The target is an archaeal tRNA (guanine(10)-N(2))-dimethyltransferase.

Target sequence: MIYTFKLSGENLNLSKFEVETLFKTKCTRRGKIATCNLTQAPKKLKEIADRSALIKKIYKNGVKVWEFKQGRYKLREPMARPAFHPTGMKPKMARMLVNLTGAKKEILDPFCGIGATLIEAGVLGLKVSGSDYDPRMLDRTKTNLKYYKIKPKKIFKADATKLSEHLKKNSVEAITCDPPYGQSSTTSDKNLRNLFRTFMIEAHKVLKKKGRLVIIIPSKLKIPGLIPKVHGGLTRQIVVLEK

Starting nanobody (both chains numbered sequentially): QVQLVESGGGLVQAGDSLRLSCAASGRTDSIQLMAWFRQAPGKEREFVAAIYWSDGITYYADSVRGRFTISKDNAKNTVNLRMNSLKSEDTAIYYCAARVAPGKGLGGDGELVVYWGQGTQVTVSS

The predicted pose of the binder on its target:
């Protein structure tokens, strides 16, 4: 069946890729409109669409069959989290990152911070694991997950550039993260590039075959040899890598 | 149970200073944290600054650090935002927010409650 999707979001290629990942299909896009051939029954289509971050409306034969409901994220906005952090990721962004991984059962965030991606993944029914180098961030993540009644699979202290010392090769279904590497003005571009490359190598080792890494990278940073599945963003780029 | 009223917005030129105030009324004794957020046309609401009510610890967004100062006046139940060196990109509706701790006698299972003001417009012309 042919459906038309009205997309939202800053980068429409990422928005199209969310649809393709959620519905396991290929779409063609013209502006904010994506056209996709779907096989799911109407009830299943609604269940999948309700998980989306970047779909505004869905039409069949010119008739609206689904629309995004306002207010979905209110109770998970940063100010509503018991372990508040001023730069905590907003829930719509966290939901988008989780969905772009294509995770079906579980997800890892090795830069979990206060747990924004793990909260959204847990709301979707995924098993969640998180790590961070800072034990205070792990405490904040645990506090927020407990508040939202999400029991994590594993929360642990780890240096993400040594992730394979903590996790077996080919063991992780999906990884999403927003590494803090670009926040210090004293870090050179060369050093920053090396940190991202080292992490990506480690993430590749622990990912299962066809597992995805969804990572936010500073837009100014050019990493030679990077061949992303999808990328986008103006000031910070979101990159999807598949093993 | 908490009402927030912002004041002090207006039209200024780039490089100018402006001071916003937010007065809290109602059941203010359980306020944990007060904050300023802003929303520019066509953009999502973003964090600006916050101050913890008990110990005065402050937080700032990177875009305003060094230019904006948040402060509180416990006697008047007000939070202030002094905005120096204003830029055109600071143009937005500025919202005051207050986070209230859950009620003590309820076993600690209540939701955190966030109250919002109606906002005050700040416009910075170049």
């Amino acid at each position: 069946m042919i459906y038309t999707f009205k997309l939202s979001g800053e980068n429409l290629n990422l928005s199209k890729f969310e649809v393709e990942t959620l519905f396991k299909t290929k779409c063609t896009r013209r502006g904010k409109i994506a056209t996709c051939n779907l096989t799911q029954a109407p009830k299943k289509l609604k269940e999948i669409a309700d998980r989306s971050a970047l779909i505004k409306k869905i039409y069949k034969n010119g008739v609206k069959v689904w629309e995004f409901k306002q207010g979905r994220y209110k109770l998970r906005e940063p100010m509503a989290r018991p372990a508040f952090h001023p730069t905590g990721m907003k829930p719509k962004m966290a939901r988008m990152l989780v969905n772009l991984t294509g995770a079906k059962k579980e997800i890892l965030d090795p830069f979990c911070g206060i747990g924004a991606t793990l909260i959204e993944a847990g709301v979707l029914g995924l098993k969640v694991s998180g790590s961070d180098y800072d034990p205070r961030m792990l405490d904040r993540t645990k506090t927020n997950l407990k508040y939202y009644k999400i029991k994590p699979k594993k929360i642990f202290k780890a240096d993400a550039t040594k992730l394979s010392e903590h996790l077996k090769k080919n063991s992780v279904e999906a990884i999403t993260c927003d590494p803090p590497y670009g926040q210090s003005s004293t870090t050179s571009d060369k050093n920053l590039r090396n940190l991202f490359r080292t992490f990506m190598i480690e993430a590749h080792k622990v990912l299962k075959k066809k597992g995805r890494l969804v990572i936010i990278i500073p837009s100014k940073l050019k990493i030679p040899g990077l061949i992303p599945k999808v990328h986008g963003g103006l000031t910070r780029q979101i990159v999807v890598l598949e093993k | 149970q908490v009402q927030l009223v912002e004041s002090g917005g207006g039209l200024v030129q780039a490089g100018d200073s402006l001071r916003l105030s937010c007065a809290a009324s109602g059941r203010t004794d359980s306020i944990q944290l007060m904050a300023w957020f802003r929303q520019a046309p066509g953009k999502e609401r973003e964090f600006v600054a916050a101050i913890y009510w008990s110990d005065g610890i402050t937080y700032y967004a990177d875009s305003v650090r060094g230019r904006f100062t948040i402060s509180k006046d416990n006697a008047k139940n007000t939070v202030n935002l002094r905005m120096n060196s204003l830029k055109s990109e600071d143009t937005a509706i500025y919202y005051c927010a207050a986070r209230v701790a859950p009620g003590k006698g309820l076993g600690g299972d209540g939701e955190l409650v966030v109250y919002w003001g109606q906002g005050t417009q700040v416009t910075v012309s170049s």

All structures and binding outcomes described here are computer predictions, and none has been measured.

The first variant carries Y59→Q/L112→D, in CDR2 and CDR3, and its predicted binding is weaker than that of the starting design. In the parent sequence, Y59 rests on target P86, while L112 lies against target P82 and forms a backbone hydrogen bond to Y147. The variant has no reliable pose, so its contacts are unknown. Both changes put polar groups where a ring or aliphatic chain covered a proline, a plausible cost, but their effects cannot be separated. Neither is kept.

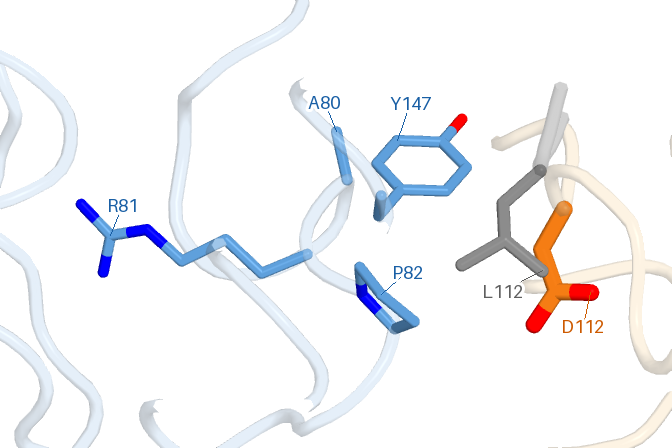
L112→D, laid onto the parent's pose near target A80, R81, P82 and Y147, with the old side chain gray, the new one orange and target residues blue. Only one of the repeated predictions is pictured each time, with dashes for its possible hydrogen bonds; some don't hold up in repeat predictions, and the text doesn't count them.

With L33→I/R99→K, in CDR1 and CDR3, predicted binding is also weaker. Parental L33 contacts target M79 and F84, and R99 lies along M79 while hydrogen bonding to the backbone of target R81. Again the model cannot place the variant with confidence. Isoleucine stays hydrophobic but branches closer to the backbone, and lysine keeps the charge but lacks arginine's flat, multiply donating guanidinium group. Either difference could matter, and the starting design remains the parent.

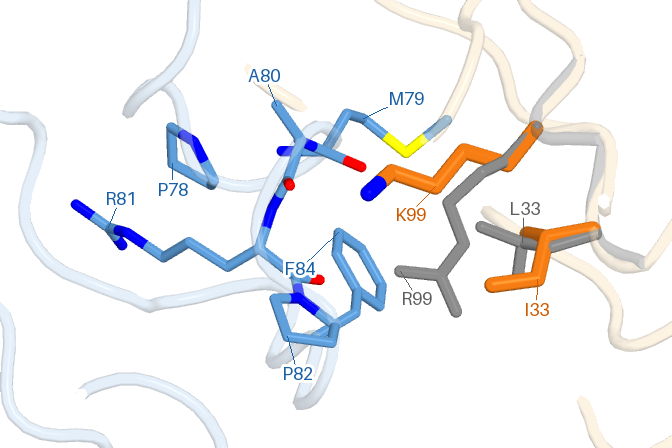
R99→K/L33→I, laid onto the parent's pose beside target M79, R81 and F84.

The variant I57→T/E111→K gives stronger predicted binding. Position 57, in CDR2, has no persistent target contact with either side chain. In CDR3, E111 lay against target L75, whereas K111 only grazes Y147, and the salt bridge from framework E44 to target K90 disappears. These contacts do not account for the gain. Both changes are carried forward.

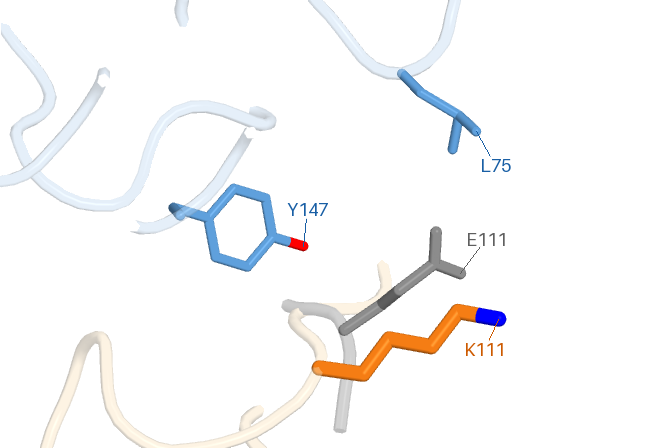
E111→K, with target L75 and Y147.

Next, Y52→G/G110→D makes predicted binding stronger again. Y52, in CDR2, only brushed target F84, and glycine makes no lasting contact. CDR3 position 110 stays at the fringe of target Y147 as either glycine or aspartate. An effect on loop conformation is possible, since one loop gains a glycine and the other loses one, but the contacts offer no explanation. This variant becomes the parent sequence.

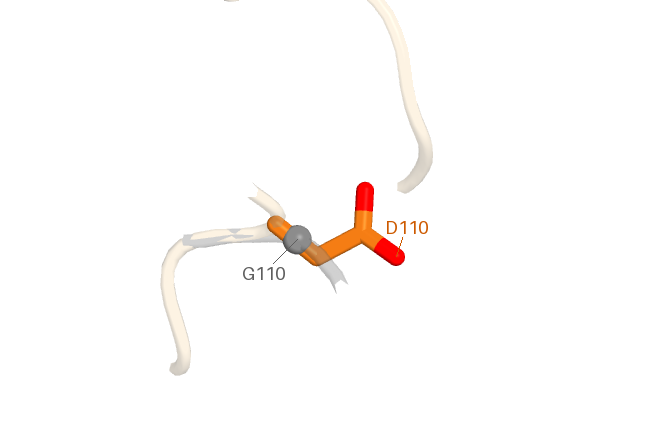
G110→D, with no target residue close enough to be drawn.

Three CDR3 changes, G105→L/G107→T/D109→L, together yield stronger predicted binding. None of the old residues held a steady contact with the target. Now L105 sits against target Y147, T107 against K146, and L109 against both, although binder A50 loses touch with target F84. The aromatic ring of Y147 and the aliphatic stem of K146 offer a nonpolar surface on a helix, and covering it probably explains the gain. All three changes are retained, with their individual shares unresolved.

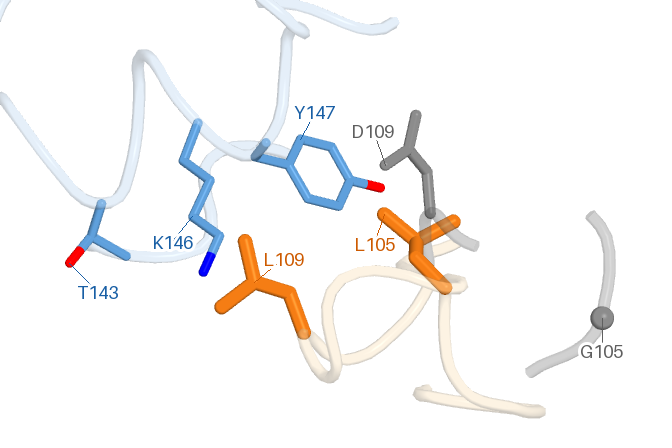
D109→L/G105→L near target T143, K146 and Y147, with the old binder laid onto the new pose.

For R99→K/T107→S/L112→F, all in CDR3, predicted binding is much weaker. K99 preserves the arginine's contact with target M79 and its hydrogen bonds to the M79 and R81 backbone. F112 likewise keeps the leucine's contacts with target P82 and Y147. S107, lacking threonine's methyl group, no longer holds target K146. Elsewhere, binder L105 leaves Y147, Y59 leaves F84, and framework R45 loses its backbone hydrogen bond to K90. The interface appears to loosen broadly, and no single change can be blamed. The parent sequence is unchanged.

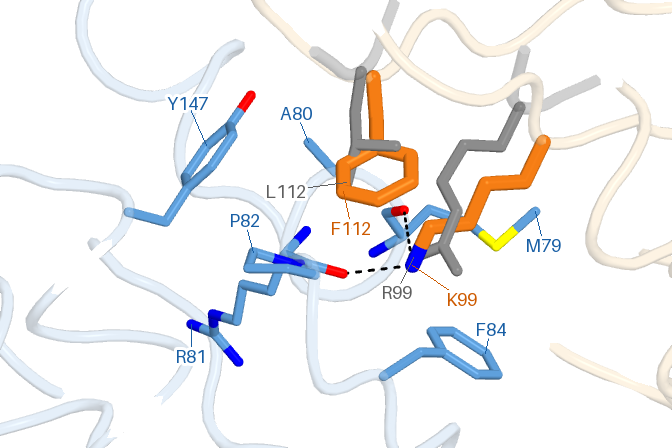
R99→K/L112→F, with target M79, R81, P82 and Y147.

A35→L/D110→Q, in CDR1 and CDR3, also leaves predicted binding much weaker. A35 sits against target M79, and the larger leucine reaches F84 as well. Position 110 remains marginal to target Y147. Binder W116 gains contact with M79 and R99 gains a hydrogen bond to the P82 backbone, but L33 loses M79, and the backbone hydrogen bonds from R45 to K90 and from L112 to Y147 break. Extra bulk at 35 may displace the methionine and disturb the fit around it. Both changes are discarded.

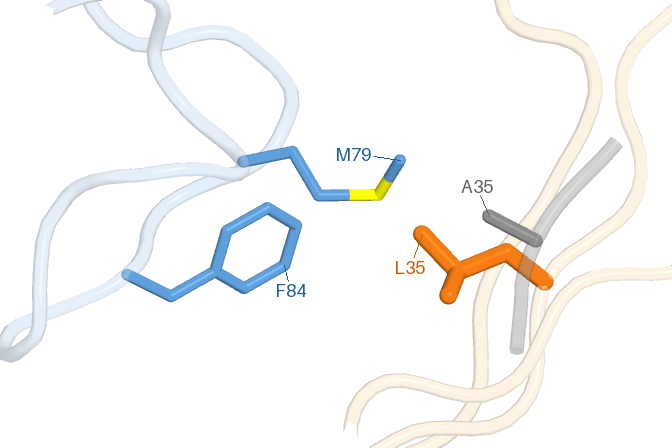
A35→L, with target M79 and F84.

Predicted binding for L33→I/P102→T is stronger. In CDR1, I33 touches target M79 and F84 just as leucine did, and CDR3 position 102 stays off the target. Binder A50 regains contact with F84. The gain could reflect a subtly better fit at 33 or a freer loop without proline. Isoleucine is evidently acceptable here, which casts some suspicion on R99→K in the earlier L33→I/R99→K variant, although the parent differed. Both changes join the parent sequence.

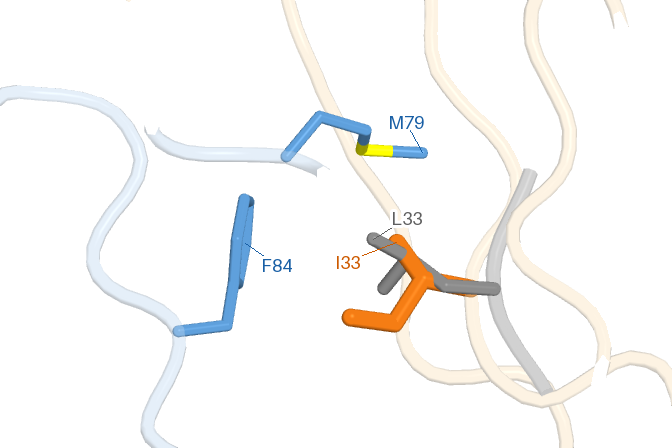
L33→I, with target M79 and F84.

The pair I33→L/L112→G produces much weaker predicted binding. The restored leucine contacts target M79 and F84 and extends to P86. G112 merely skims target A80, giving up the packing on P82 and Y147 and the backbone hydrogen bond to Y147. Neighboring contacts rearrange: binder A50 moves from F84 to P86, Y59 from F84 to H85, and R99 shifts its packing from M79 to F84. Because earlier parents accommodated L33, removal of the side chain at 112 is the likelier cause. The variant is set aside.

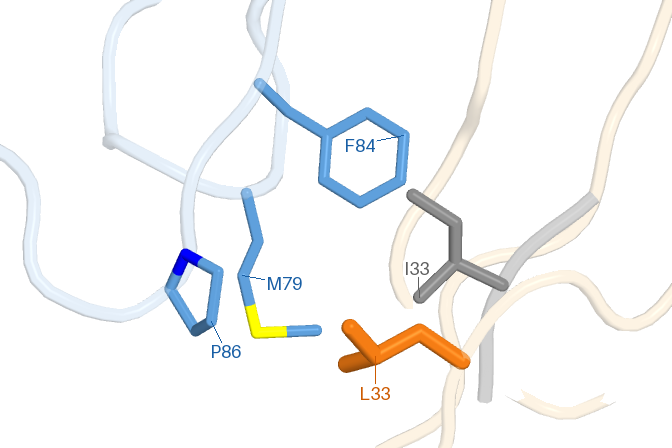
I33→L, with target M79, F84 and P86.

When A35→W/L112→I is introduced, predicted binding is much weaker than the parent's. W35 spans target M79 and F84, while I112 retains only a glancing contact with Y147, and the whole pose shifts. Binder W116 meets M79 as I33 loses it. The framework also gives up the R45 hydrogen bond to target K90 and a salt bridge that E44 makes with K92 in the parent. Crowding by tryptophan would fit the result with leucine at 35, though this pair alone cannot exclude a cost from I112. Neither change is adopted.

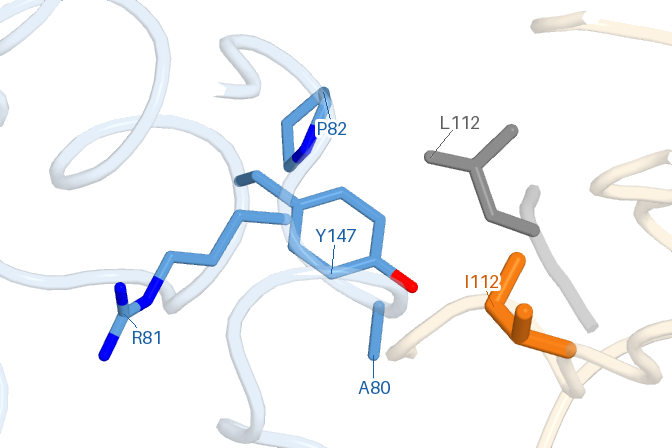
L112→I, with target A80, R81, P82 and Y147.

A35→W/T107→D likewise makes predicted binding much weaker. D107 gives up threonine's contact with target K146 and only brushes K149. W35 again covers M79 and F84, with the same gain by W116 and the same losses by I33, E44 and R45. This repetition with a different accompanying change suggests that the tryptophan drives the disruption. The parent keeps A35 and T107.

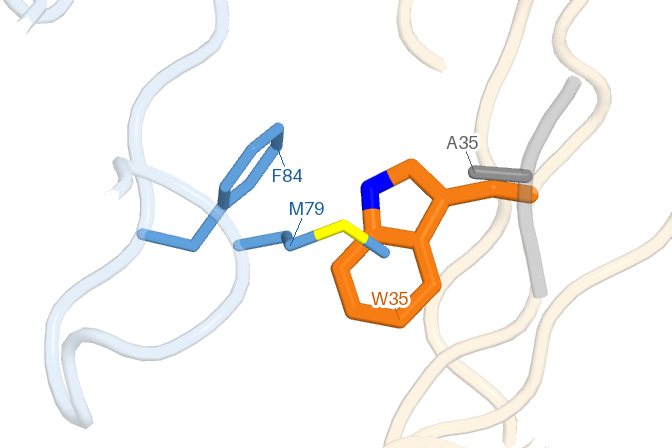
A35→W, with target M79 and F84.

In the variant L105→G/L109→Y, predicted binding is weaker. Glycine removes the contact that L105 made with target Y147. Y109 still meets K146 but, unlike leucine, misses Y147, and binder T107 slips off K146. The result supports the inference that this CDR3 segment contributes by covering the helix, with aliphatic side chains lying against the target tyrosine. Both leucines stay.

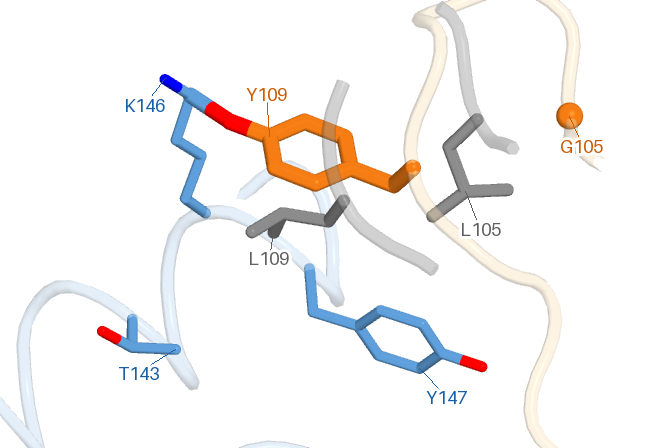
L109→Y/L105→G, with target T143, K146 and Y147.

With the CDR3 changes A98→T/L112→I, predicted binding becomes stronger. Position 98 only grazes target M79 before and after. I112 keeps the contact with P82 and the backbone hydrogen bond to Y147, while trading side-chain packing on Y147 for A80. Binder R99 additionally reaches target F84. A closer fit around A80 and F84 may explain the gain, though neither change is isolated. That I112 seats well here further implicates W35 in the A35→W/L112→I result. Both changes are carried forward.

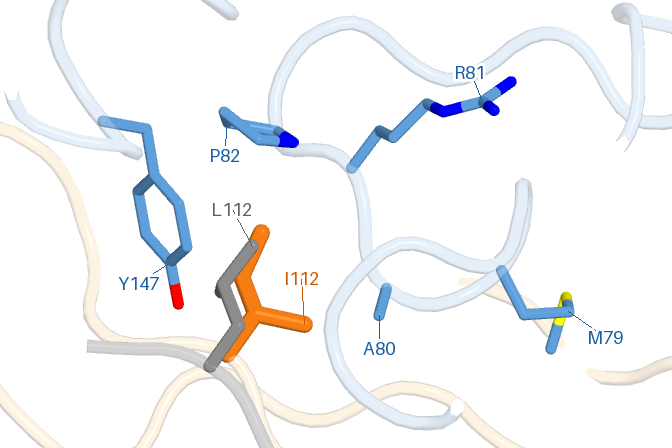
L112→I, with target M79, A80, P82 and Y147.

For Y59→G/A97→R/I112→V, predicted binding is much weaker. In the parent, Y59 of CDR2 covers target F84 and P86, A97 at the base of CDR3 lies at the edge of M79, and I112 contacts A80 and P82. No dependable pose emerges for the variant. Losing the aromatic ring, placing a long charged side chain near M79 and shortening residue 112 could each contribute. None is kept.

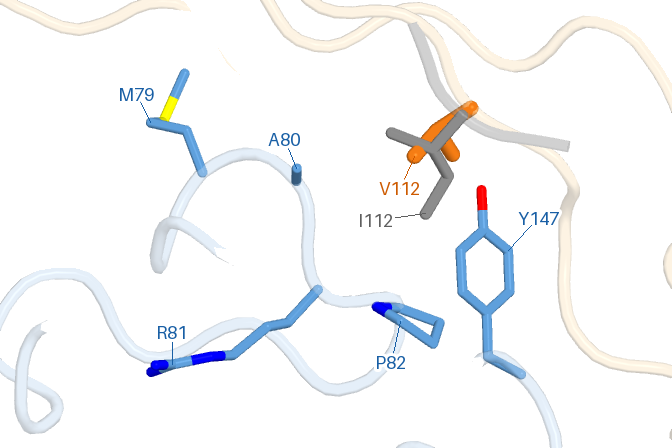
I112→V, laid onto the parent's pose near target A80, P82 and Y147.

The best design is therefore the A98→T/L112→I variant, with a confidently modelled interface and much stronger predicted binding than the start. It has accumulated L33→I/Y52→G/I57→T/A98→T/P102→T/G105→L/G107→T/D109→L/G110→D/E111→K/L112→I.

Final sequence: QVQLVESGGGLVQAGDSLRLSCAASGRTDSIQIMAWFRQAPGKEREFVAAIGWSDGTTYYADSVRGRFTISKDNAKNTVNLRMNSLKSEDTAIYYCATRVATGKLLTGLDKIVVYWGQGTQVTVSS

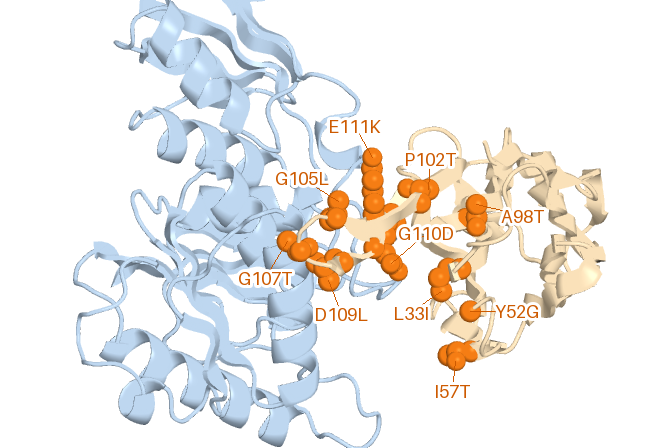
The final complex, with the target pale blue, the binder pale orange and side chains that differ from the start as orange spheres.

The predictions favor a binder that surrounds target M79 with nonpolar surface, supplied by I33, A35, F37 and V114, while keeping position 35 small. They favor arginine at 99, which lies against M79 and F84 and hydrogen bonds to the backbone of M79, R81 and P82. The target loop bearing F84, P86 and T87 is covered by the aromatic binder residues F47 and Y59. Position 112 suits isoleucine or leucine, packed on P82 with its backbone bonded to Y147. On the helix carrying K146 and Y147, the preferred arrangement is leucine at 105 and 109 with threonine at 107. Framework E44 and R45 add polar contacts to target K92 and K90.

The predictions disfavor bulk at 35 and removal of the side chain at 112 or 105. Variants with lysine at 99, glutamine or glycine at 59, serine or aspartate at 107, tyrosine at 109, arginine at 97, or aspartate, phenylalanine or valine at 112 also fare worse. Every change was tested alongside others, so these position-by-position preferences remain inferences.